# Reshaping a nanobody against a Microvirga DUF6455 protein

The target is a DUF6455 family protein from an unclassified Microvirga, or possibly one domain of it: MGSGSPKEPTLRARSWPRSRWVERQASLFGRMMERVGAQPGATARERFEGGFAAACRRCLACPNATDCGRWLEGGGAGEPPSFCANAAFLNRVRASGTA

The starting binder is this nanobody: QVQLVETGGGLVQAGGSLRLSCATSGFTSVIILMGWYRQAPGKERELVASIFSREVRIYADSVKGRFTISRDNAKNTISLEMNSLKPDDTAVYYCNIMEFNRGFRDNWGQGTQVTVSS

In silico complex, binder last:
């Protein structure tokens, strides 16, 4: 006569992994958006190549993080800098916020 | 093997609120994007809200000020709090995460129906 209750499986909830590179690039992207006046917004109709996810992917692959950081530390604002792979995205988002 | 399970959908009157939740498991690399998309009949799927890493939240213009996306790292869940709901918010809502390793991999839930009656 065992009182065998069902074994509760040991659920090992794994925390979402972190990456310093990802967090740095995301911080740079967010700071850039603020400096150029690109209010957060997305359009599903332009998710193809011009959407937010594509912009984030471009920022993660960006070779210009050092230039980006220097531009921000130097007080850059207004138009996105020419080295930024997301300049078109940022300009589209900032323009939609001016009306 | 990533699994995304949405809950919290349902029928609600205009002006009401719902909270969607997405439980995530089975991921093997860093998750860089977490988001909610929606698709209404006859329309393309559109982004509703997304989080880039832990740093940047973005919302579709149509939901700004009414919807709030959040993440709970301890529970590995993504939530969407929806207030002041309108009939135009009626859609199937999908949870999405993007993993990043040597490339990008999108993962989608099966969706949960949100119906807002007038």
């Amino acid at each position: 006569m065992g009182s065998g209750s069902p074994k509760e499986p040991t659920l090992r909830a794994r925390s979402w992994p972190r990456s310093r590179w990802v967090e740095r690039q995301a911080s740079l992207f967010g700071r850039m958006m603020e400096r150029v006046g690109a209010q957060p917004g997305a359009t599903a109709r332009e998710r193809f190549e011009g959407g937010f996810a594509a912009a984030c992917r471009r920022c993660l692959a960006c070779p210009n993080a050092t230039d980006c950081g220097r531009w921000l530390e130097g007080g850059g604002a207004g138009e996105p800098p020419s080295f930024c792979a997301n300049a078109a995205f940022l300009n589209r988002v900032r323009a939609s916020g001016t009306a | 093997q990533v699994q995304l399970v949405e809950t919290g959908g349902g029928l609600v009157q205009a002006g009401g609120s719902l909270r969607l939740s997405c439980a995530t498991s089975g991921f093997t690399s860093v998750i860089i994007l977490m988001g909610w998309y929606r698709q209404a009949p006859g329309k393309e799927r559109e982004l509703v809200a997304s989080i880039f890493s832990r740093e940047v939240r973005i919302y579709a213009d149509s939901v700004k000020g009414r919807f709030t996306i959040s993440r709970d790292n301890a529970k590995n869940t993504i939530s969407l709090e929806m207030n002041s709901l309108k009939p135009d918010d009626t859609a199937v809502y999908y949870c999405n995460i993007m993993e990043f390793n040597r490339g990008f991999r999108d993962n989608w839930g099966q969706g949960t129906q949100v119906t807002v009656s007038s």

Every structure and binding outcome here is computed rather than measured. Residues are numbered sequentially along each chain, not by an antibody scheme.

At the start, the binder's F27, I31 and M34 in CDR1 join framework residues around target W16, on a loop. CDR2 lies against the target's helices, where binder F52 meets target A26, F29, F52, C56 and L60. In CDR3, F104 rests against target R57 and L60. This is the first working design, and each mutant is built from and compared with the working design of the moment.

## V56T

Here V56T is examined, and predicted binding is greatly diminished. In CDR2, V56 lies against target F52. Threonine trades a methyl for a hydroxyl, which may suit that aromatic neighbor poorly, though the mutant has no reliable pose to confirm this.

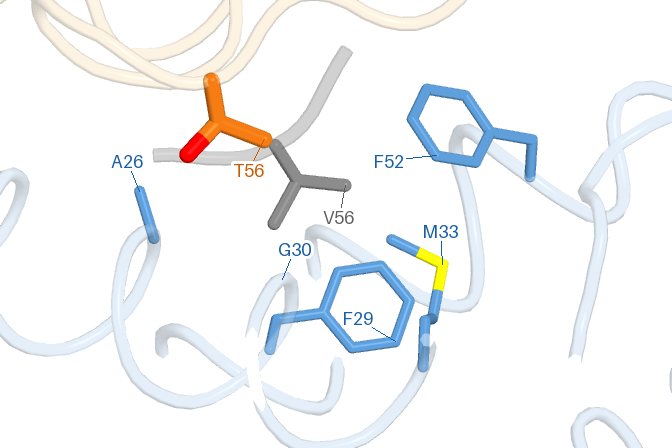
V56T, with the old side chain gray, the new one orange, and target A26, F29, G30, M33 and F52 blue. Dashes in these pictures mark polar contacts in a single prediction; a bond that most other predictions lack is treated as absent in the text.

## F27Y, I31P, S50V and F52Y

Bottom line on F27Y, I31P, S50V and F52Y: much poorer predicted binding. The CDR1 swaps alter the surroundings of target W16, while the CDR2 swaps replace residues touching target F52. Disturbing both patches may be too much, but the mutant cannot be placed with confidence.

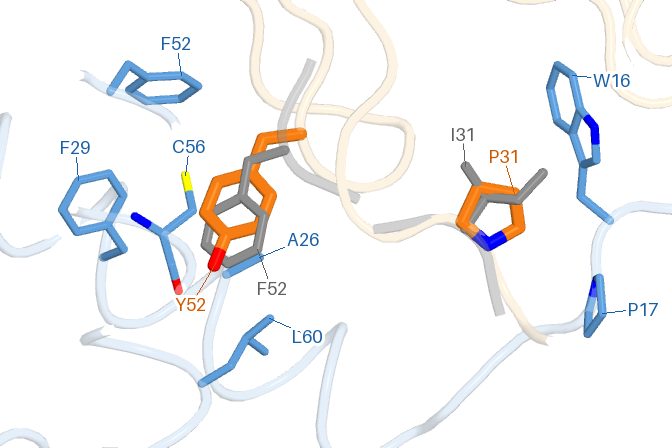
F52Y and I31P, laid onto the earlier pose, with target W16, F29 and F52.

## R54G

With R54G, the binder is predicted to rank far below the working design. R54 in CDR2 sits against target R18, so glycine removes a pairing of like charges. It also removes packing and loosens the backbone, which may cost more in this setting. No dependable pose emerges.

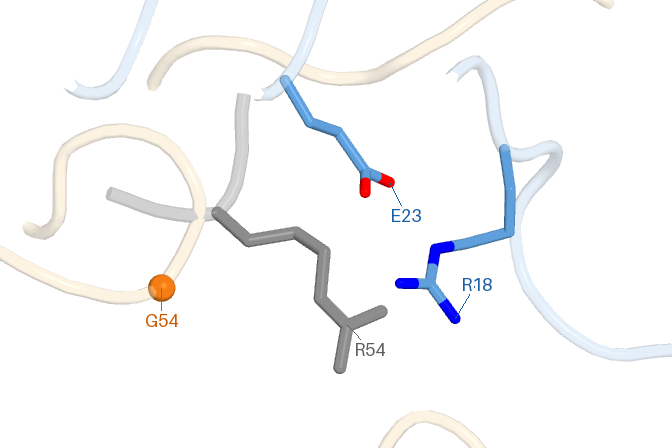
R54G beside target R18 and E23.

## F27I, L33Y and S50K

Together, F27I, L33Y and S50K are strongly unfavorable for modelled binding. I27 keeps target W16 but loses P17, Y33 keeps target C56 but loses F52 and A53, and K50 still meets target F52. The pose shifts, pulling binder F52 off target A26, C56 and L60. Eroded hydrophobic packing is a plausible cause.

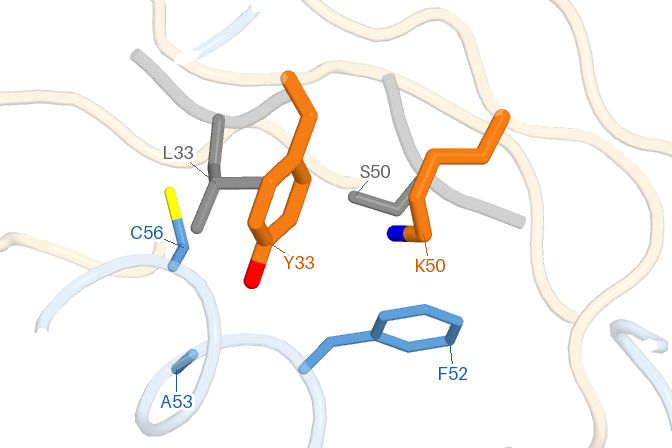
L33Y and S50K with target F52, A53 and C56.

## L33Y, S53T and R54G

Here L33Y, S53T and R54G are examined, and predicted binding is enhanced. In a shifted pose, Y33 in CDR1 leaves target A53 and C56 to lie against P40 and F52, both good partners for an aromatic ring. In CDR2, T53 settles against target E23, which serine only grazed, and G54 lies near target S27, free of the charge conflict with R18.

All three swaps are carried forward. Since R54G alone is harmful, its effect appears to depend on the accompanying swaps.

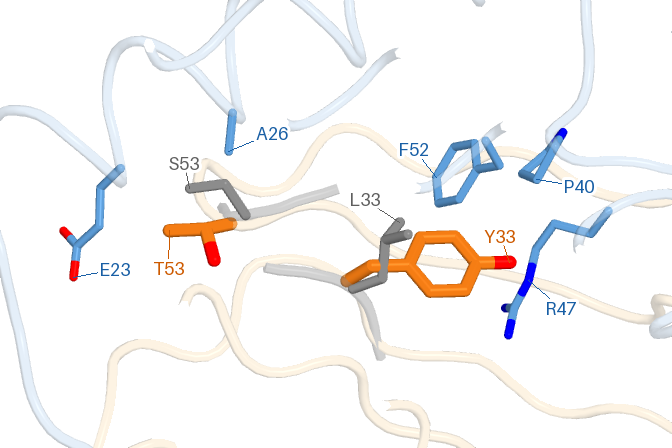
L33Y and S53T, with the old binder laid onto the new pose, near target E23, P40 and F52.

## T28D, S29N and M34F

Bottom line on T28D, S29N and M34F: far weaker computed binding. In CDR1, T28 and S29 only brush target P17, whereas M34 helps cradle target W16. A rigid phenylalanine might crowd that tryptophan, but the pose is too uncertain to tell.

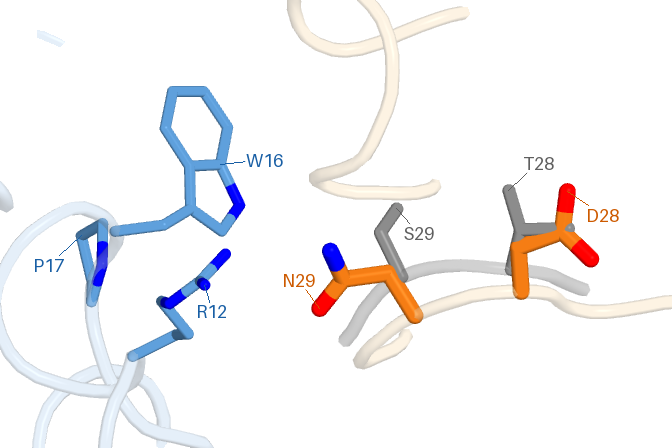
T28D and S29N near target R12, W16 and P17.

## I31P, Y33H, I58S and D106Y

With I31P, Y33H, I58S and D106Y, expected binding falls well below that of the working design. Beforehand, I31 touches target W16, Y33 and I58 share target P40, and D106 in CDR3 forms a salt bridge with target R47. The mutant finds no convincing pose, perhaps because it sheds both that charge and nonpolar surface.

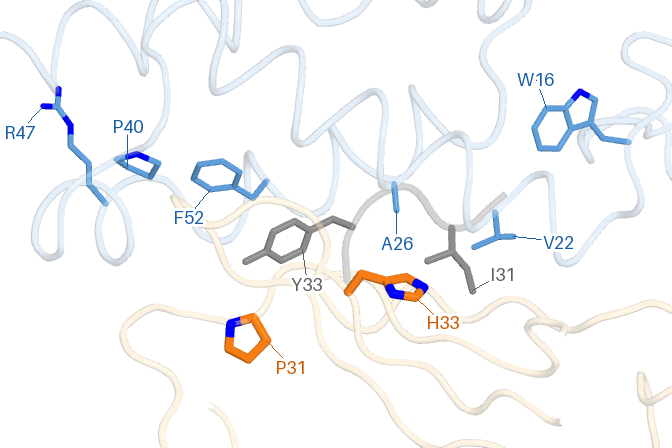
Y33H and I31P with target W16, P40, R47 and F52.

## V30I, F52M and V56T

The set V30I, F52M and V56T is highly unfavorable for predicted binding. As the pose shifts, I30 leaves the target's P17 to S19 stretch for the adjoining helix, and M52 loses the rings of target F29 and F52. T56 gains a hydrogen bond to target E34, but binder T24 and I31 let go of target W16. The losses apparently outweigh the gains.

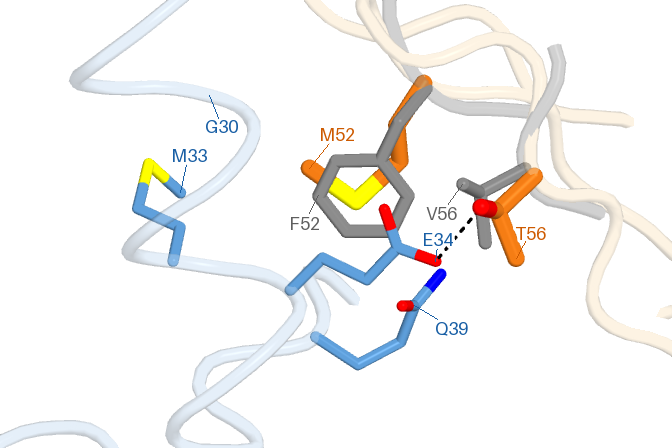
F52M and V56T, with the old binder laid onto the new pose, near target G30, M33 and E34.

## S29M, Y33E, Y59T and F104W

Here S29M, Y33E, Y59T and F104W are examined, and modelled binding drops sharply. Binder S29 and Y59 make only glancing contacts. Glutamate would put a charge against nonpolar target P40 and F52, and tryptophan may overfill the spot by target C56, R57 and L60. Without a trustworthy pose, both remain guesses.

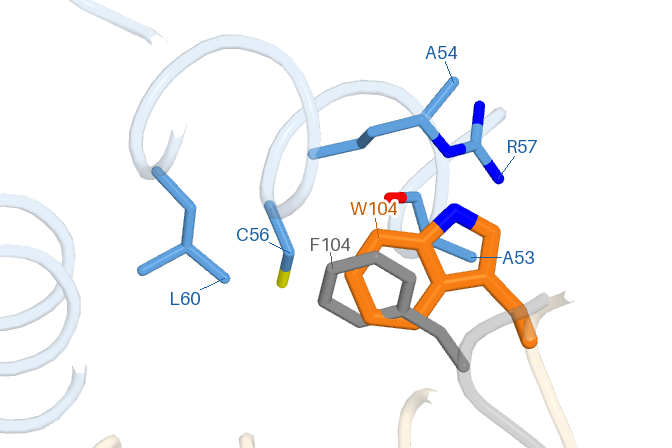
F104W, laid onto the earlier pose, with target C56, R57 and L60.

## I58F

Bottom line on I58F: improved predicted binding. This CDR2 position keeps its contacts with target Q39 and P40 and now also reaches M33 and E34. The larger ring seems to fill the space between the target's loop and helix. Binder R45 loses its packing against target A44, evidently a tolerable price. As a lone swap, I58F earns the credit, and it joins the working design.

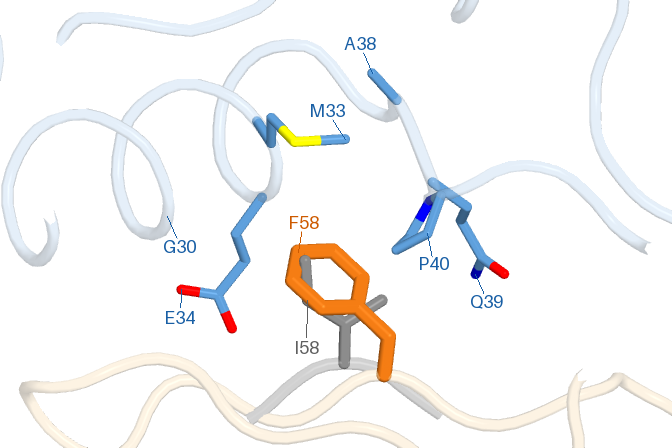
I58F with target M33, E34, Q39 and P40.

## F52Y, T53E, Y59L and M98R

With F52Y, T53E, Y59L and M98R, the binder is predicted to fall far behind the working design. Its placement is unresolved, but the old contacts suggest reasons. Y52 brings a hydroxyl toward target F29 and M33, E53 puts an acid beside target E23, and R98 in CDR3 brings a charge to target F52.

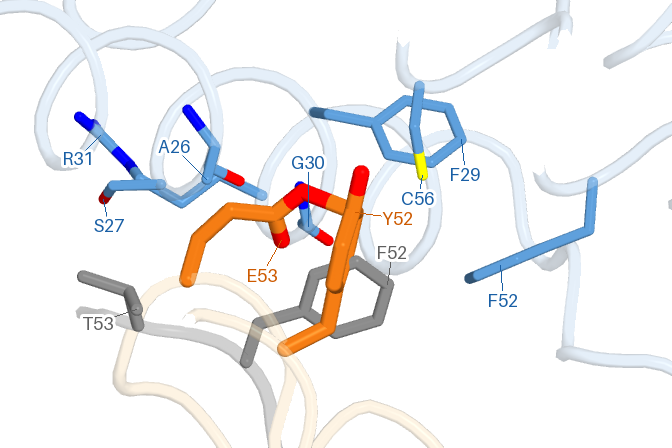
F52Y and T53E, laid onto the earlier pose, with target S27, F29, G30 and F52.

## F27Y, T53D, Y59V and F100L

Combined, F27Y, T53D, Y59V and F100L are very unfavorable for computed binding. The binder docks differently, with Y27 off target W16 and P17, and CDR3 position 100 moved from target V22 and L60 to G30 and P40. D53 forms a salt bridge with target R45, which seemingly cannot make up for the abandoned arrangement.

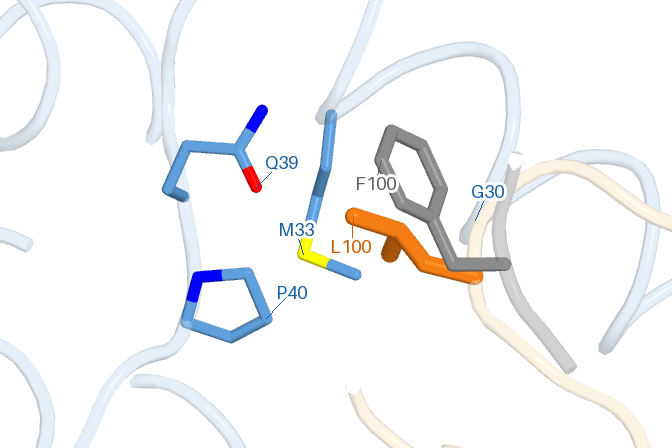
F100L, with the old binder laid onto the new pose, near target G30 and P40.

## F52M, F100K and F104L

Here F52M, F100K and F104L are examined, and expected binding is much reduced. K100 still reaches target V22 and L60. M52, however, trades the target's F29, G30, M33 and F52 for A26, and L104 leaves the helix around target C56 for R47 and F48. Losing aromatic packing at binder positions 52 and 104 is the likelier problem.

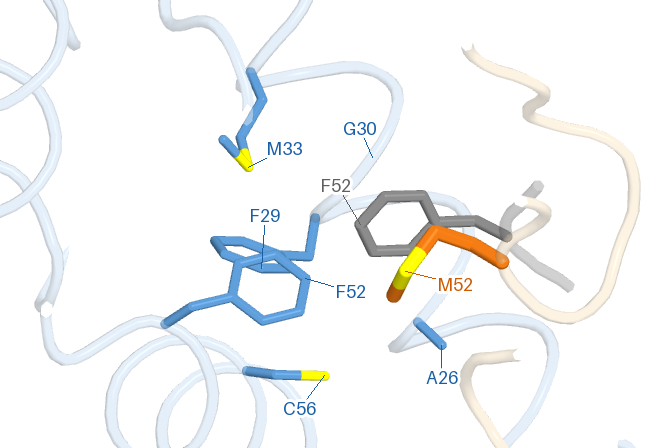
F52M with target A26, F29, M33 and F52.

## S29L, Y33R, G54A and F104I

Bottom line on S29L, Y33R, G54A and F104I: much worse predicted binding. R33 gains a salt bridge to target E49 but loses P40 and R47. A54 meets target S27 and R31, while I104 no longer reaches target L60. The shifted pose also separates binder T24 and F27 from target W16, so the new contacts may come at the expense of better ones.

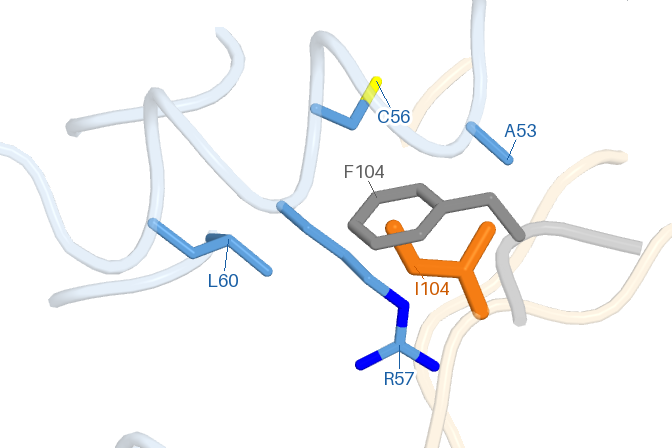
F104I with target A53, C56, R57 and L60.

## S29G, I31P, V56T and F100N

With S29G, I31P, V56T and F100N, the binder is predicted to rank above the working design. G29 still skims target P17, P31 keeps target W16, T56 keeps target G30 and E34 while losing R31, and N100 keeps target V22 and L60. Such similar contacts do not explain the gain, though glycine and proline may favor the bound shape of CDR1.

All four swaps are kept. V56T, harmful in the starting design, now faces target E34 rather than F52, a more polar setting that may accept its hydroxyl.

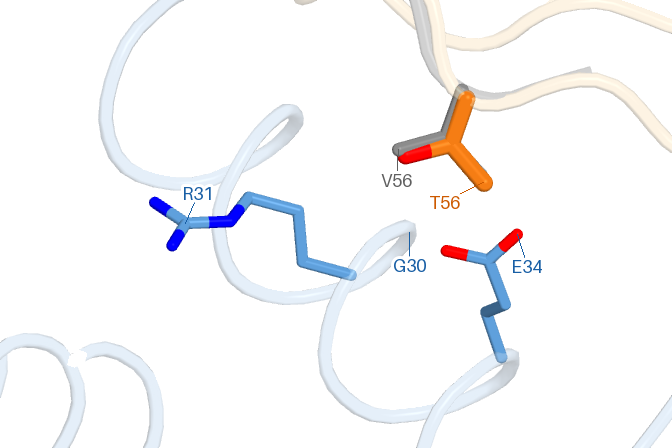
V56T with target G30, R31 and E34.

## V30P, P31E, G54D and I97L

As a group, V30P, P31E, G54D and I97L are strongly unfavorable for modelled binding. In a different pose, P30 moves from target P17, R18 and V22 to R45, while E31 and L97 have no stable partner. D54 pairs with target R57, but that probably cannot replace CDR1's hold on the target's W16 loop.

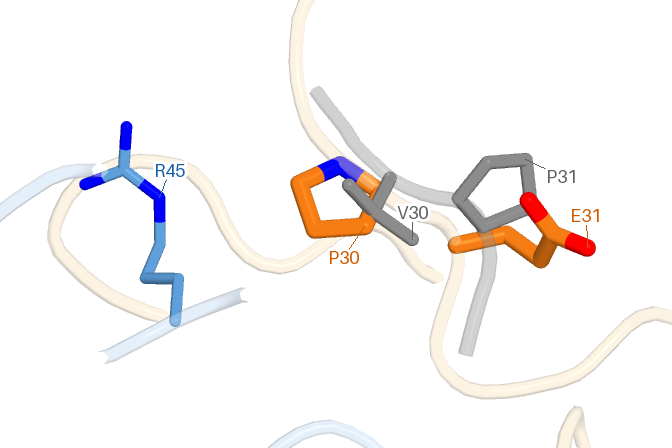
V30P and P31E, with the old binder laid onto the new pose, near target R45.

## T28V, I32M, G54D and F58K

Here T28V, I32M, G54D and F58K are examined, and predicted binding is severely diminished. The binder reorients, and D54 again pairs with target R57. M32 takes up the patch around target M33 and P40, while K58 ends up at target W16. Removing the useful F58 ring plausibly contributes.

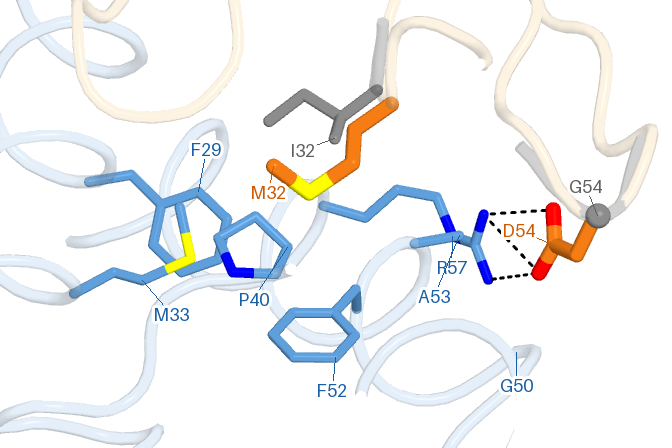
I32M and G54D, with the old binder laid onto the new pose, near target M33, F52 and R57.

## T28V

Bottom line on T28V: predicted binding is essentially unaffected. Either side chain makes only fleeting contact with target P17, so the hydroxyl seems to matter little. The working design keeps T28. This also suggests that the previous mutant's trouble lies in its other swaps.

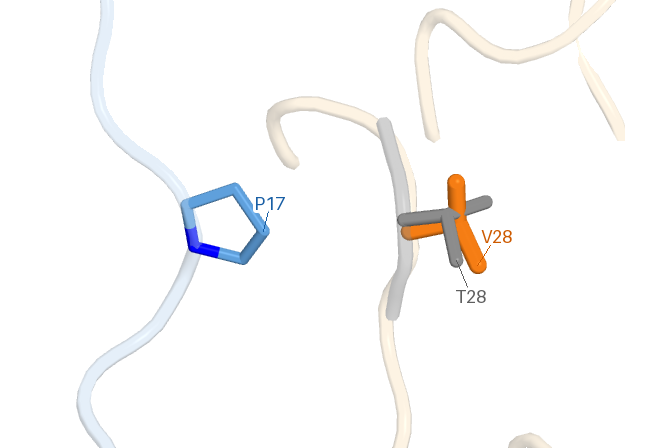
T28V beside target P17.

## Y33P, T53A, N96T and D106T

With Y33P, T53A, N96T and D106T, computed binding ranks far below that of the working design. Y33, N96 and D106 converge on target R47 through packing, a hydrogen bond and a salt bridge, respectively, while T53 holds target E23 and S27. After the swaps, the pose shifts and none of these positions keeps a lasting contact. Dismantling the network around target R47 is a likely cause.

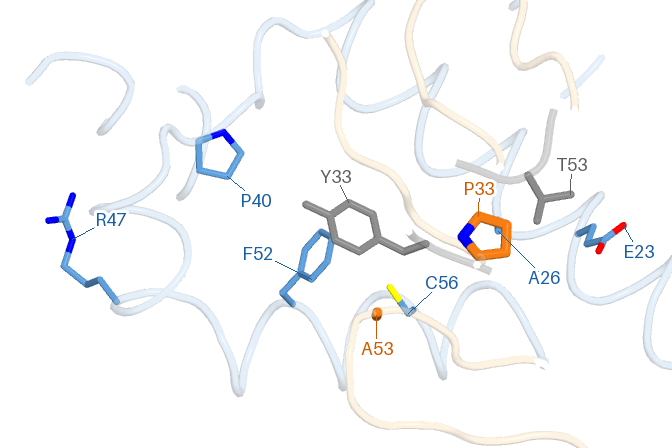
Y33P and T53A with target E23, P40, R47 and F52.

## The resulting design and what the target wants

The best design overall carries S29G, I31P, L33Y, S53T, R54G, V56T, I58F and F100N, and is predicted to bind far better than the start, with a confidently modelled interface.

Its sequence is: QVQLVETGGGLVQAGGSLRLSCATSGFTGVPIYMGWYRQAPGKERELVASIFTGETRFYADSVKGRFTISRDNAKNTISLEMNSLKPDDTAVYYCNIMENNRGFRDNWGQGTQVTVSS

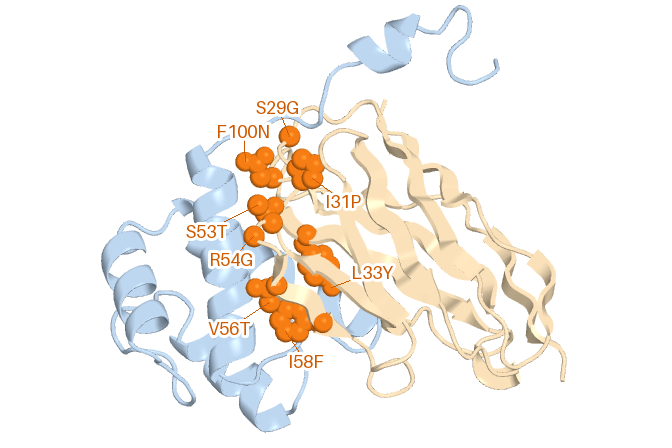
The whole final complex, with the target pale blue, the binder pale orange, and side chains that differ from the start as orange spheres.

The predictions favor aromatic binder residues on the target's nonpolar patches: Y33 against target P40 and F52, binder F52 against target F29 and M33, F58 between target M33 and P40, and F104 along target C56, R57 and L60. Of these, only F58 is supported by a lone swap.

They also favor surrounding target W16 with the binder's nonpolar F27, P31 and M34, backed by hydrogen bonds from T24 and N76. Target R47 is best served by an acid at binder position 106 and hydrogen bonding partners at 37 and 96. Small side chains suit binder positions 53, 54 and 56 in the final pose, and position 28 accepts threonine or valine.

The predictions disfavor mutants that replace binder F52 or F104, or put a charge at 33, 53 or 58, although all of those carry other swaps too. A new salt bridge is a poor trade when it comes with a displaced pose and lost packing. Context matters as well: R54G and V56T each harm predicted binding in the starting design, yet both belong to the best one.